Tuning a minibinder against an FHA domain-containing protein

A loop methionine stood out at the binding site, with aromatic and basic side chains of a helical, 63-residue minibinder gathered around it. It belonged to the target, an FHA domain-containing protein from Betaproteobacteria. All structures and effects on binding described here were computational predictions, not measurements.

Target sequence: MAILRNEALRRRVMLRPIHTFGRHPASCRTVLQEADVSKLHALIRWNGSQWEIYDQSRNGTLLGGKKLPAGQWQALQKGQHIQFGAGPNAIWEVIDDAAPQVCLFALDEPCQIQHLRPEENLLPDVSAPEVNIYHSNATWLLDRMNRMDALADGDCIRIGPQLWEFVLGEELDMTQEAPAQGKEEVAEDLHFDFHLSQNEEHTSLDLRVGQQVISLGERIHHYTLATLARQRLRDARQGVEESSQGWIPLDNLARMLGVDPPYINIQIFRARQQITRALPMSRQPACLFERRRGEVRFGGYPFRILKGLTEEGSFPHAAMM

Starting binder sequence: MSEKEKRLVSIAYFIRRHSELVIEGIEEYRKKGDRESLEEIEEHAFAIEVLSRRLREIAEKLQ

Folding the sequences together gives this model.
Amino acid sequence: MAILRNEALRRRVMLRPIHTFGRHPASCRTVLQEADVSKLHALIRWNGSQWEIYDQSRNGTLLGGKKLPAGQWQALQKGQHIQFGAGPNAIWEVIDDAAPQVCLFALDEPCQIQHLRPEENLLPDVSAPEVNIYHSNATWLLDRMNRMDALADGDCIRIGPQLWEFVLGEELDMTQEAPAQGKEEVAEDLHFDFHLSQNEEHTSLDLRVGQQVISLGERIHHYTLATLARQRLRDARQGVEESSQGWIPLDNLARMLGVDPPYINIQIFRARQQITRALPMSRQPACLFERRRGEVRFGGYPFRILKGLTEEGSFPHAAMM
Amino acid sequence: MSEKEKRLVSIAYFIRRHSELVIEGIEEYRKKGDRESLEEIEEHAFAIEVLSRRLREIAEKLQ
């Protein structure tokens, strides 16, 4: 699996076989913050034998210091430097150019890759396993003995002391190829139910679509969403105007969550990816997250926050029923 | 112990644990008669099938 590194931002990104870059949070797998980056700036793909990059930006993309020709795929190889825009933090090094392969990707230092085979993966240690991961019936499954989960691309799972991201590596990612562009009415039918444990160490998320409930299980990025939702709820209760509700500076959000600021964009992306994969094409959220200069908020979807057995709050109040 | 032998032992442990949970699921079904208990039994039985196939494959390759 190919990896890009940005030293200035202290970010590492594992490429998917079709991987979008730009400022638009709903359309890009890796969201770039620089102002001179286009909303849909560039695309990187695996073509079956090598990685390729395609520039679609206004201000250009440099590869090895040379501007990419418009409308053309260019080969991408380990050791090359990609510059999206002109800012000082715009340079990404290709540190790995391996073919896509299903894996677990640890983002902690040191960065680790655990490749997965379809037959069985006894982890963290073959002699003292906590889990078995395997592929059956076109689905990757996580067996914890007392619980079985279906894994989706971008799912974060804890195994031993390590937190891992599950990464799909091939054509099965075609369901993730295009950003979902749902119809406007889908946003009004979609409700978010956050379930926090009393100590807030566990956050599960349910999506309600009409009468249907879709359980997304427990993921680290669910607490990121709940934190954004809490801010929107808090501002609404204080009588803040709707257009000003729910905004959190990225640095503050990172502090609240105990992570580095560059990691926030990864968590937001993973949350969007999980939610859009769980929903049919006709029900895709158009604006799950909103961004403005250095700030992010939860979109205007109805939500409910439960902590233990007690409702912490719901949004919006007056539109209930 | 070789890595393949360690793998056989660990897979057998997973099979044993799933089998214990099948028995617990049957006991729960007898108390409640609910569909959820049957679904748990089915899930554990599926895991045993997958694990047993893998166990056999590894054992065959040791020779």
């Amino acid at each position: 699996m190919a990896i890009l590194r940005n030293e200035a931002l202290r970010r590492r990104v594992m490429l998917r076989p079709i991987h979008t870059f730009g400022r638009h949070p709903a359309s890009c797998r890796t969201v770039l913050q620089e102002a001179d980056v286009s909303k849909l700036h560039a695309l990187i793909r695996w073509n079956g034998s090598q990685w390729e990059i395609y520039d679609q930006s206004r201000n250009g993309t440099l590869l090895g210091g040379k501007k990419l020709p418009a409308g053309q795929w260019q080969a991408l190889q380990k050791g090359q430097h990609i510059q999206f825009g002109a800012g000082p933090n715009a340079i990404w090094e290709v540190i790995d150019d391996a073919a896509p392969q299903v894996c677990l990707f640890a983002l902690d230092e040191p960065c680790q890759i655990q490749h997965l085979r379809p037959e069985e993966n006894l982890l963290p240690d073959v002699s003292a396993p906590e889990v078995n991961i395997y592929h059956s019936n076109a689905t990757w499954l996580l067996d914890r003995m007392n619980r079985m989960d279906a894994l989706a691309d971008g799912d974060c799972i804890r195994i031993g002391p390590q937190l891992w991201e599950f990464v799909l590596g091939e054509e099965l990612d075609m369901t993730q190829e295009a950003p979902a562009q749902g119809k406007e009415e889908v946003a009004e039918d979609l409700h978010f139910d956050f379930h926090l444990s009393q100590n807030e160490e566990h956050t599960s998320l349910d999506l309600r679509v009409g009468q249907q409930v879709i359980s997304l299980g427990e993921r680290i990025h669910h607490y990121t969403l709940a934190t954004l939702a809490r801010q929107r709820l808090r501002d609404a209760r204080q009588g803040v105007e709707e257009s000003s509700q729910g905004w959190i500076p990225l640095d503050n959000l990172a502090r609240m969550l105990g992570v580095d600021p560059p990691y926030i964009n990864i968590q937001i992306f993973r949350a969007r990816q999980q939610i859009t994969r769980a929903l049919p094409m006709s029900r895709q959220p158009a604006c799950l997250f909103e961004r403005r200069r250095g700030e992010v908020r939860f979109g205007g979807y109805p939500f409910r926050i439960l902590k233990g057995l007690t409702e912490e709050g719901s949004f919006p109040h007056a539109a209930m029923m | 112990m070789s890595e393949k032998e360690k793998r056989l032992v660990s897979i057998a442990y997973f099979i044993r644990r799933h089998s214990e949970l099948v028995i617990e699921g049957i006991e729960e079904y007898r108390k409640k008669g609910d569909r959820e208990s049957l679904e748990e039994i089915e899930e554990h039985a599926f895991a045993i099938e997958v694990l047993s196939r893998r166990l056999r494959e590894i054992a065959e390759k040791l020779q």

The first design combined the binder mutations R7I and E43T. R7 had touched target L122 and V126 and formed a salt bridge with E120, close to the like charge of R117, while E43 had hydrogen-bonded to the backbone of target M148. It would seem that the pair left predicted affinity higher, and this became the running best. I7 packed against target E120, L122 and V126, while T43 hydrogen-bonded to target R270, which also gained a salt bridge from binder E40. Either reduced repulsion or the new links to R270 could have been responsible.

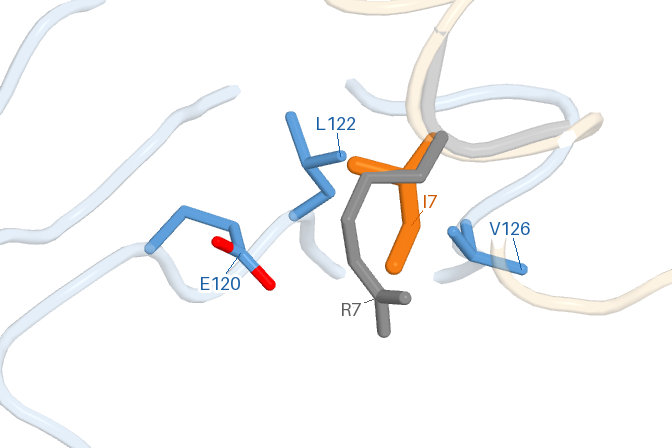
R7I near target E120, L122 and V126, with the old binder laid onto the new pose, the old side chain gray, the new one orange and target residues blue. Here and below, any dashes link polar atoms that lie close in one sampled model; the text counts only contacts that most of the models share.

Next came F14L, in the binder's first helix, where the phenylalanine had nestled among target L122, P129, V131, N132, D143 and M145. The mutation greatly weakened predicted affinity and was dropped. No reliable bound arrangement emerged, but leucine plausibly lacked the broad, flat surface needed to span those neighbours.

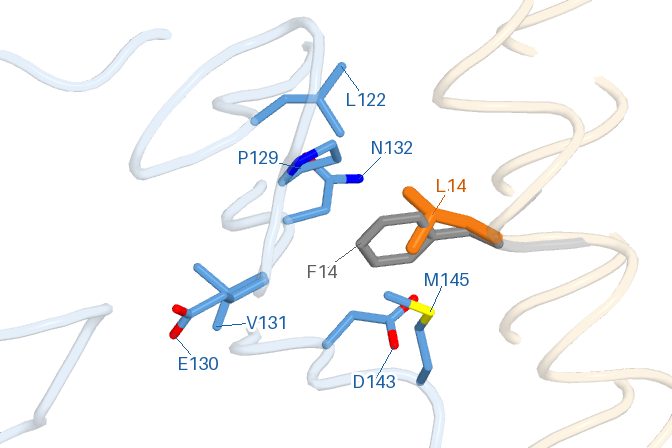
F14L laid onto the earlier design's pose, among target L122, P129, V131 and M145.

F14Y kept the ring in that same pocket and added a hydroxyl. With it, the binder was predicted to hold the target far less firmly, so F14 stayed. This variant could not be placed with confidence either. Aromaticity was apparently not enough, and the hydroxyl may have lacked room or a hydrogen-bond partner.

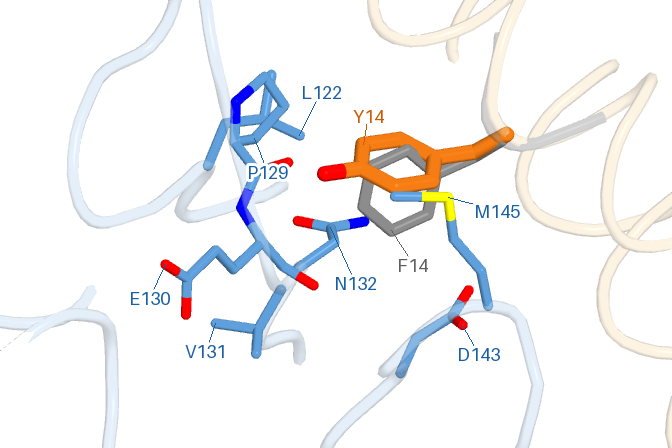
F14Y laid onto the earlier design's pose, near target P129, V131, N132 and D143.

L21V shortened a first-helix side chain that had rested on target N146. It appeared to leave computed affinity higher and joined the running best. V21 still touched N146. Binder H44 now met target N146 and R147, and binder R35 reached target I220, although binder E39 lost its polar links to I220 and R270. The smaller residue may have let the helices settle more favorably.

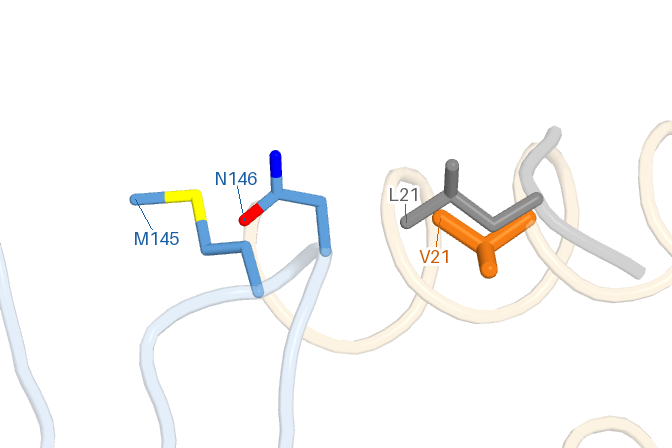
L21V beside target M145 and N146.

E36D and E39M were made together in the binder's second helix. E36 had hydrogen-bonded to target Y263 and formed a salt bridge with R270, while E39 had paired with target R219. The combination sharply weakened modelled affinity and was discarded. D36 only grazed target I220, M39 lay against I220 and R270, and binder E40 lost its bridge to R270 too. This basic patch probably needed long acidic side chains, though the two mutations were not tested separately.

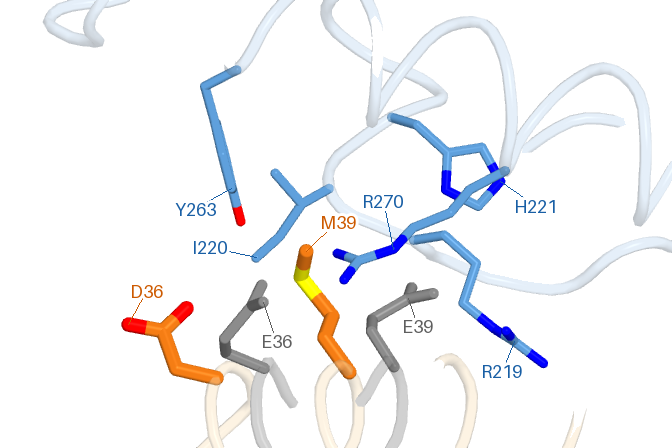
E36D and E39M with target R219, I220, Y263 and R270.

F46I replaced a binder ring that had touched target S136, F269 and Q273. With this mutation, the binder was expected to hold the target more firmly, and it was carried forward. I46 kept the contacts with F269 and Q273, binder V50 took over S136, and binder I11 reached target E120. A more compact hydrophobic residue may have allowed a closer fit elsewhere.

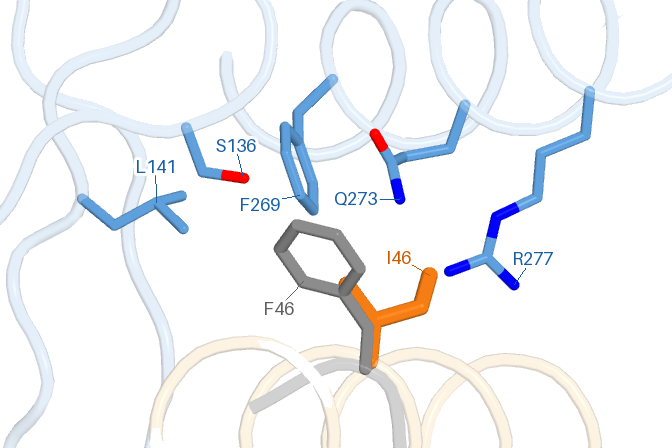
F46I with target S136, F269, Q273 and R277.

R54Q removed a binder charge that had lain against target E119 and formed a salt bridge with E120, near the positive R117. It seemed to leave predicted affinity lower, so R54 was retained. Q54 hydrogen-bonded to target N132 and the E119 backbone, but the recent contacts of binder I11 and V50 disappeared, as did a hydrogen bond from binder R17 to target N146. The salt bridge was perhaps worth more than relief from repulsion.

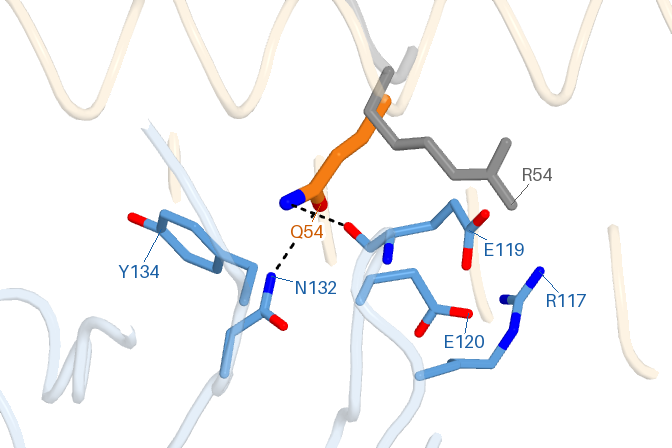
R54Q among target R117, E119, E120 and N132.

The next design paired E3W with F14L. Binder E3 had only brushed target V126, whereas F14 had filled the pocket lined by target P129 and M145. The pair greatly weakened computed affinity, gave no dependable complex and was set aside. F14L alone had done the same, so tryptophan evidently offered no rescue, and its own effect remained unknown.

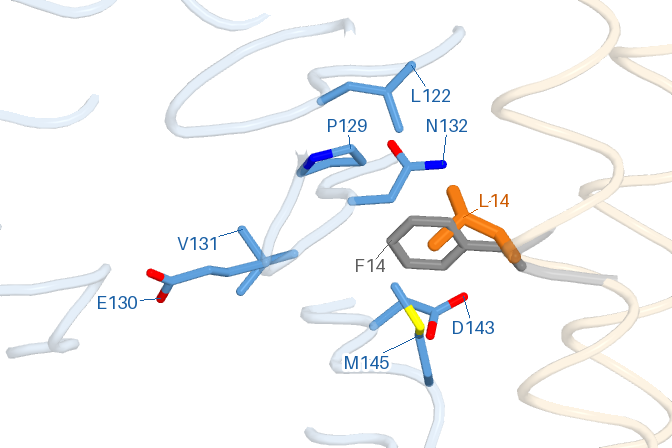
F14L from the double mutant, laid onto the earlier design's pose near target L122, P129 and M145.

F14V put a small, branched side chain where the ring had met target L122, V131 and their neighbours. With valine, the binder was predicted to hold the target far less firmly, and the running best was unchanged. Its placement was again uncertain, but valine probably left much of the pocket empty.

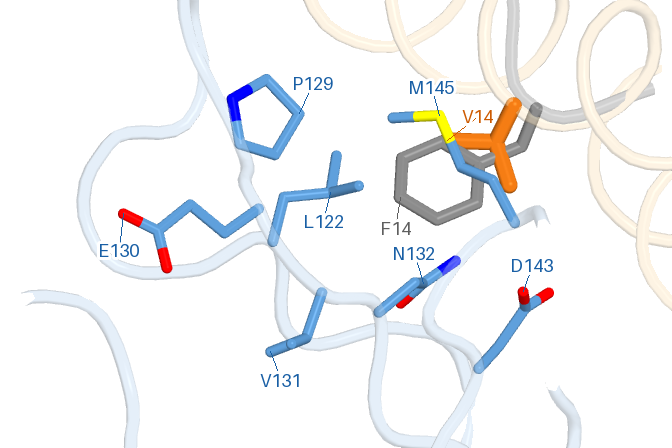
F14V laid onto the earlier design's pose, among target L122, V131, N132 and M145.

L51I moved the branch point of a binder side chain that had leaned on target Y134. It appeared to leave modelled affinity lower and was not kept. I51 still touched Y134, but binder I11 lost target E120, and binder R17 lost its hydrogen bond to target N146. Branching next to the backbone may have nudged the helices, though the local contact did not explain the result.

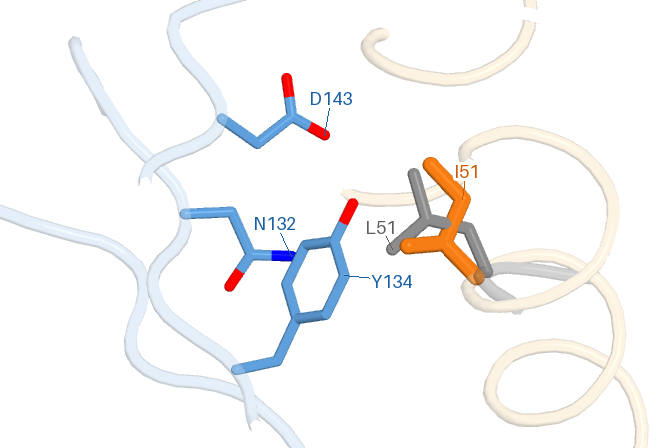
L51I near target N132, Y134 and D143.

V50I added a carbon to the neighbouring binder residue, which had touched target Y134 and S136. The mutation left predicted affinity about as it was, and V50 stayed. I50 kept both contacts, suggesting room for a little extra bulk. Binder R17 lost its hydrogen bond here too, so that loss alone was unlikely to explain the results of R54Q and L51I.

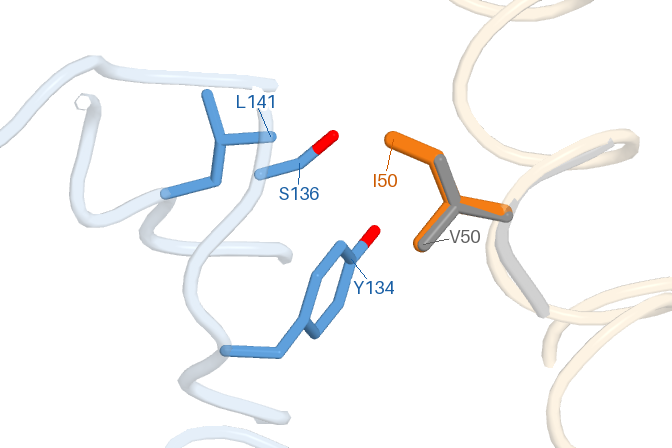
V50I with target Y134, S136 and L141.

H18R and T43Q changed both binder helices at once. H18 had hydrogen-bonded to target D143 and the M145 backbone, while T43 had touched target M148 and hydrogen-bonded to R270. With both mutations, the binder was expected to hold the target far less firmly, and neither was adopted. No trustworthy binding geometry was found. The longer side chains may have overshot closely spaced polar partners, but either could have been the cause.

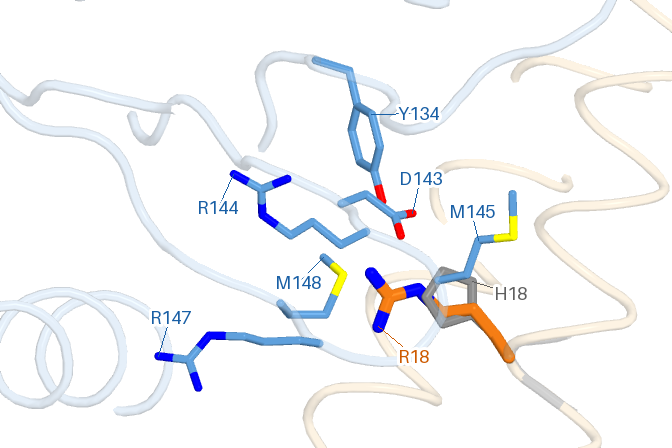
H18R laid onto the earlier design's pose, beside target D143, M145 and M148.

R35M and E49I made two charged binder residues hydrophobic. R35 had touched target I220 and formed a salt bridge with E218, and E49 had paired with target R277. It would seem that the mutations left computed affinity much lower, and they were dropped. The complex was too uncertain to inspect, although losing charge pairing was a plausible reason.

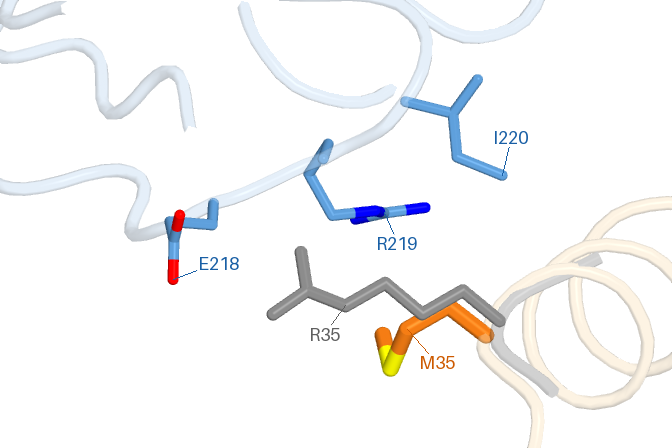
R35M laid onto the earlier design's pose, near target E218, R219 and I220.

R35K alone kept the positive charge where arginine had met target E218 and I220. It left predicted affinity essentially unchanged, and the running best kept R35. K35 touched I220 but made no bridge to E218, so that bridge looked dispensable. The preceding loss might therefore have come from E49I, or from removing the charge at position 35 altogether.

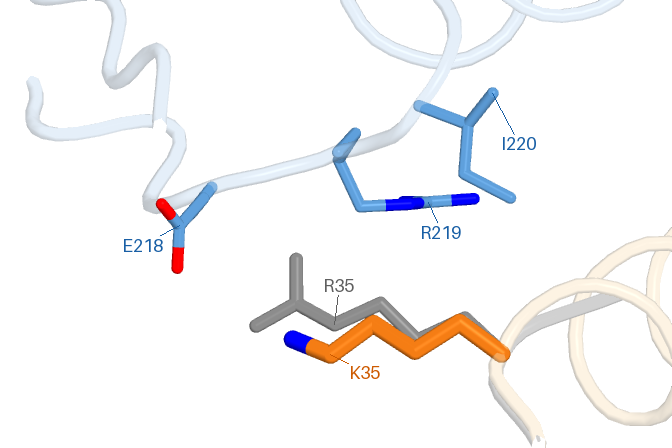
R35K beside target E218, R219 and I220.

E40W placed a bulky ring where the binder's glutamate had formed a salt bridge with target R270. With tryptophan, the binder was modelled as holding the target far less firmly, and E40 was retained. W40 scarcely reached target N146, and binder E36 lost its hold on target Y263. Losing the charge and adding bulk probably unsettled the wider polar network.

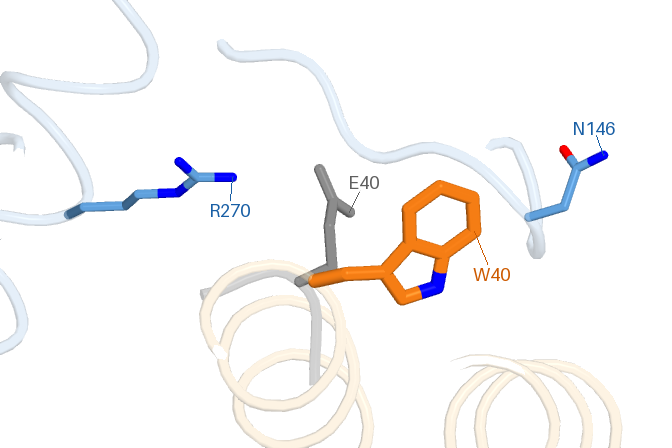
E40W with target N146 and R270.

The best design overall carried R7I, L21V, E43T and F46I. It was predicted to bind far better than the starting binder, with a confidently modelled interface.

Final binder sequence: MSEKEKILVSIAYFIRRHSEVVIEGIEEYRKKGDRESLEEIETHAIAIEVLSRRLREIAEKLQ

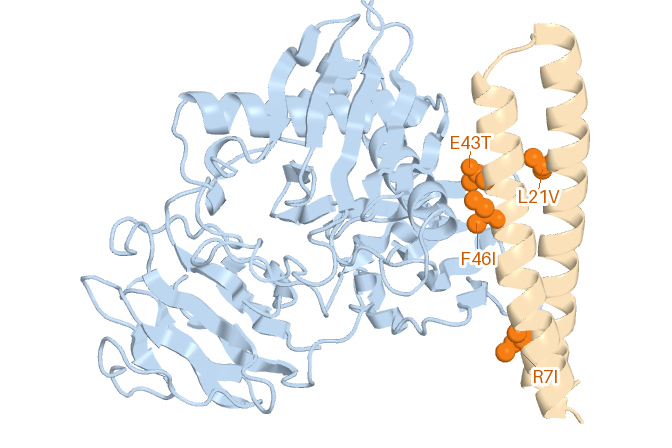
The whole final complex, with the target pale blue, the binder pale orange and side chains that differ from the start as orange spheres.

On the binder's first helix, the predictions favored phenylalanine at position 14, in the pocket formed by target L122, P129, V131, N132, D143 and M145. Leucine, valine and tyrosine were all substitutions to avoid. Nearby, they favored a small valine at 21 against target N146, and the best design kept H18 bonded to target D143 and M145. Isoleucine at 7 and threonine at 43 were supported as a pair, whereas lengthening 18 and 43 together was strongly disfavored.

On the second helix, the predictions favored keeping glutamates at 36, 39, 40 and 49 opposite target R219, R270 and R277, although only E40 was tested alone. They preferred isoleucine to phenylalanine at 46 against target F269, leucine to isoleucine at 51 against target Y134, and arginine to glutamine at 54 beside target E120. Positions 35 and 50 tolerated conservative swaps. Overall, they favored trimming selected hydrophobic side chains while preserving the F14 ring, and avoiding hydrophobic replacements for the acids that faced the target's arginines.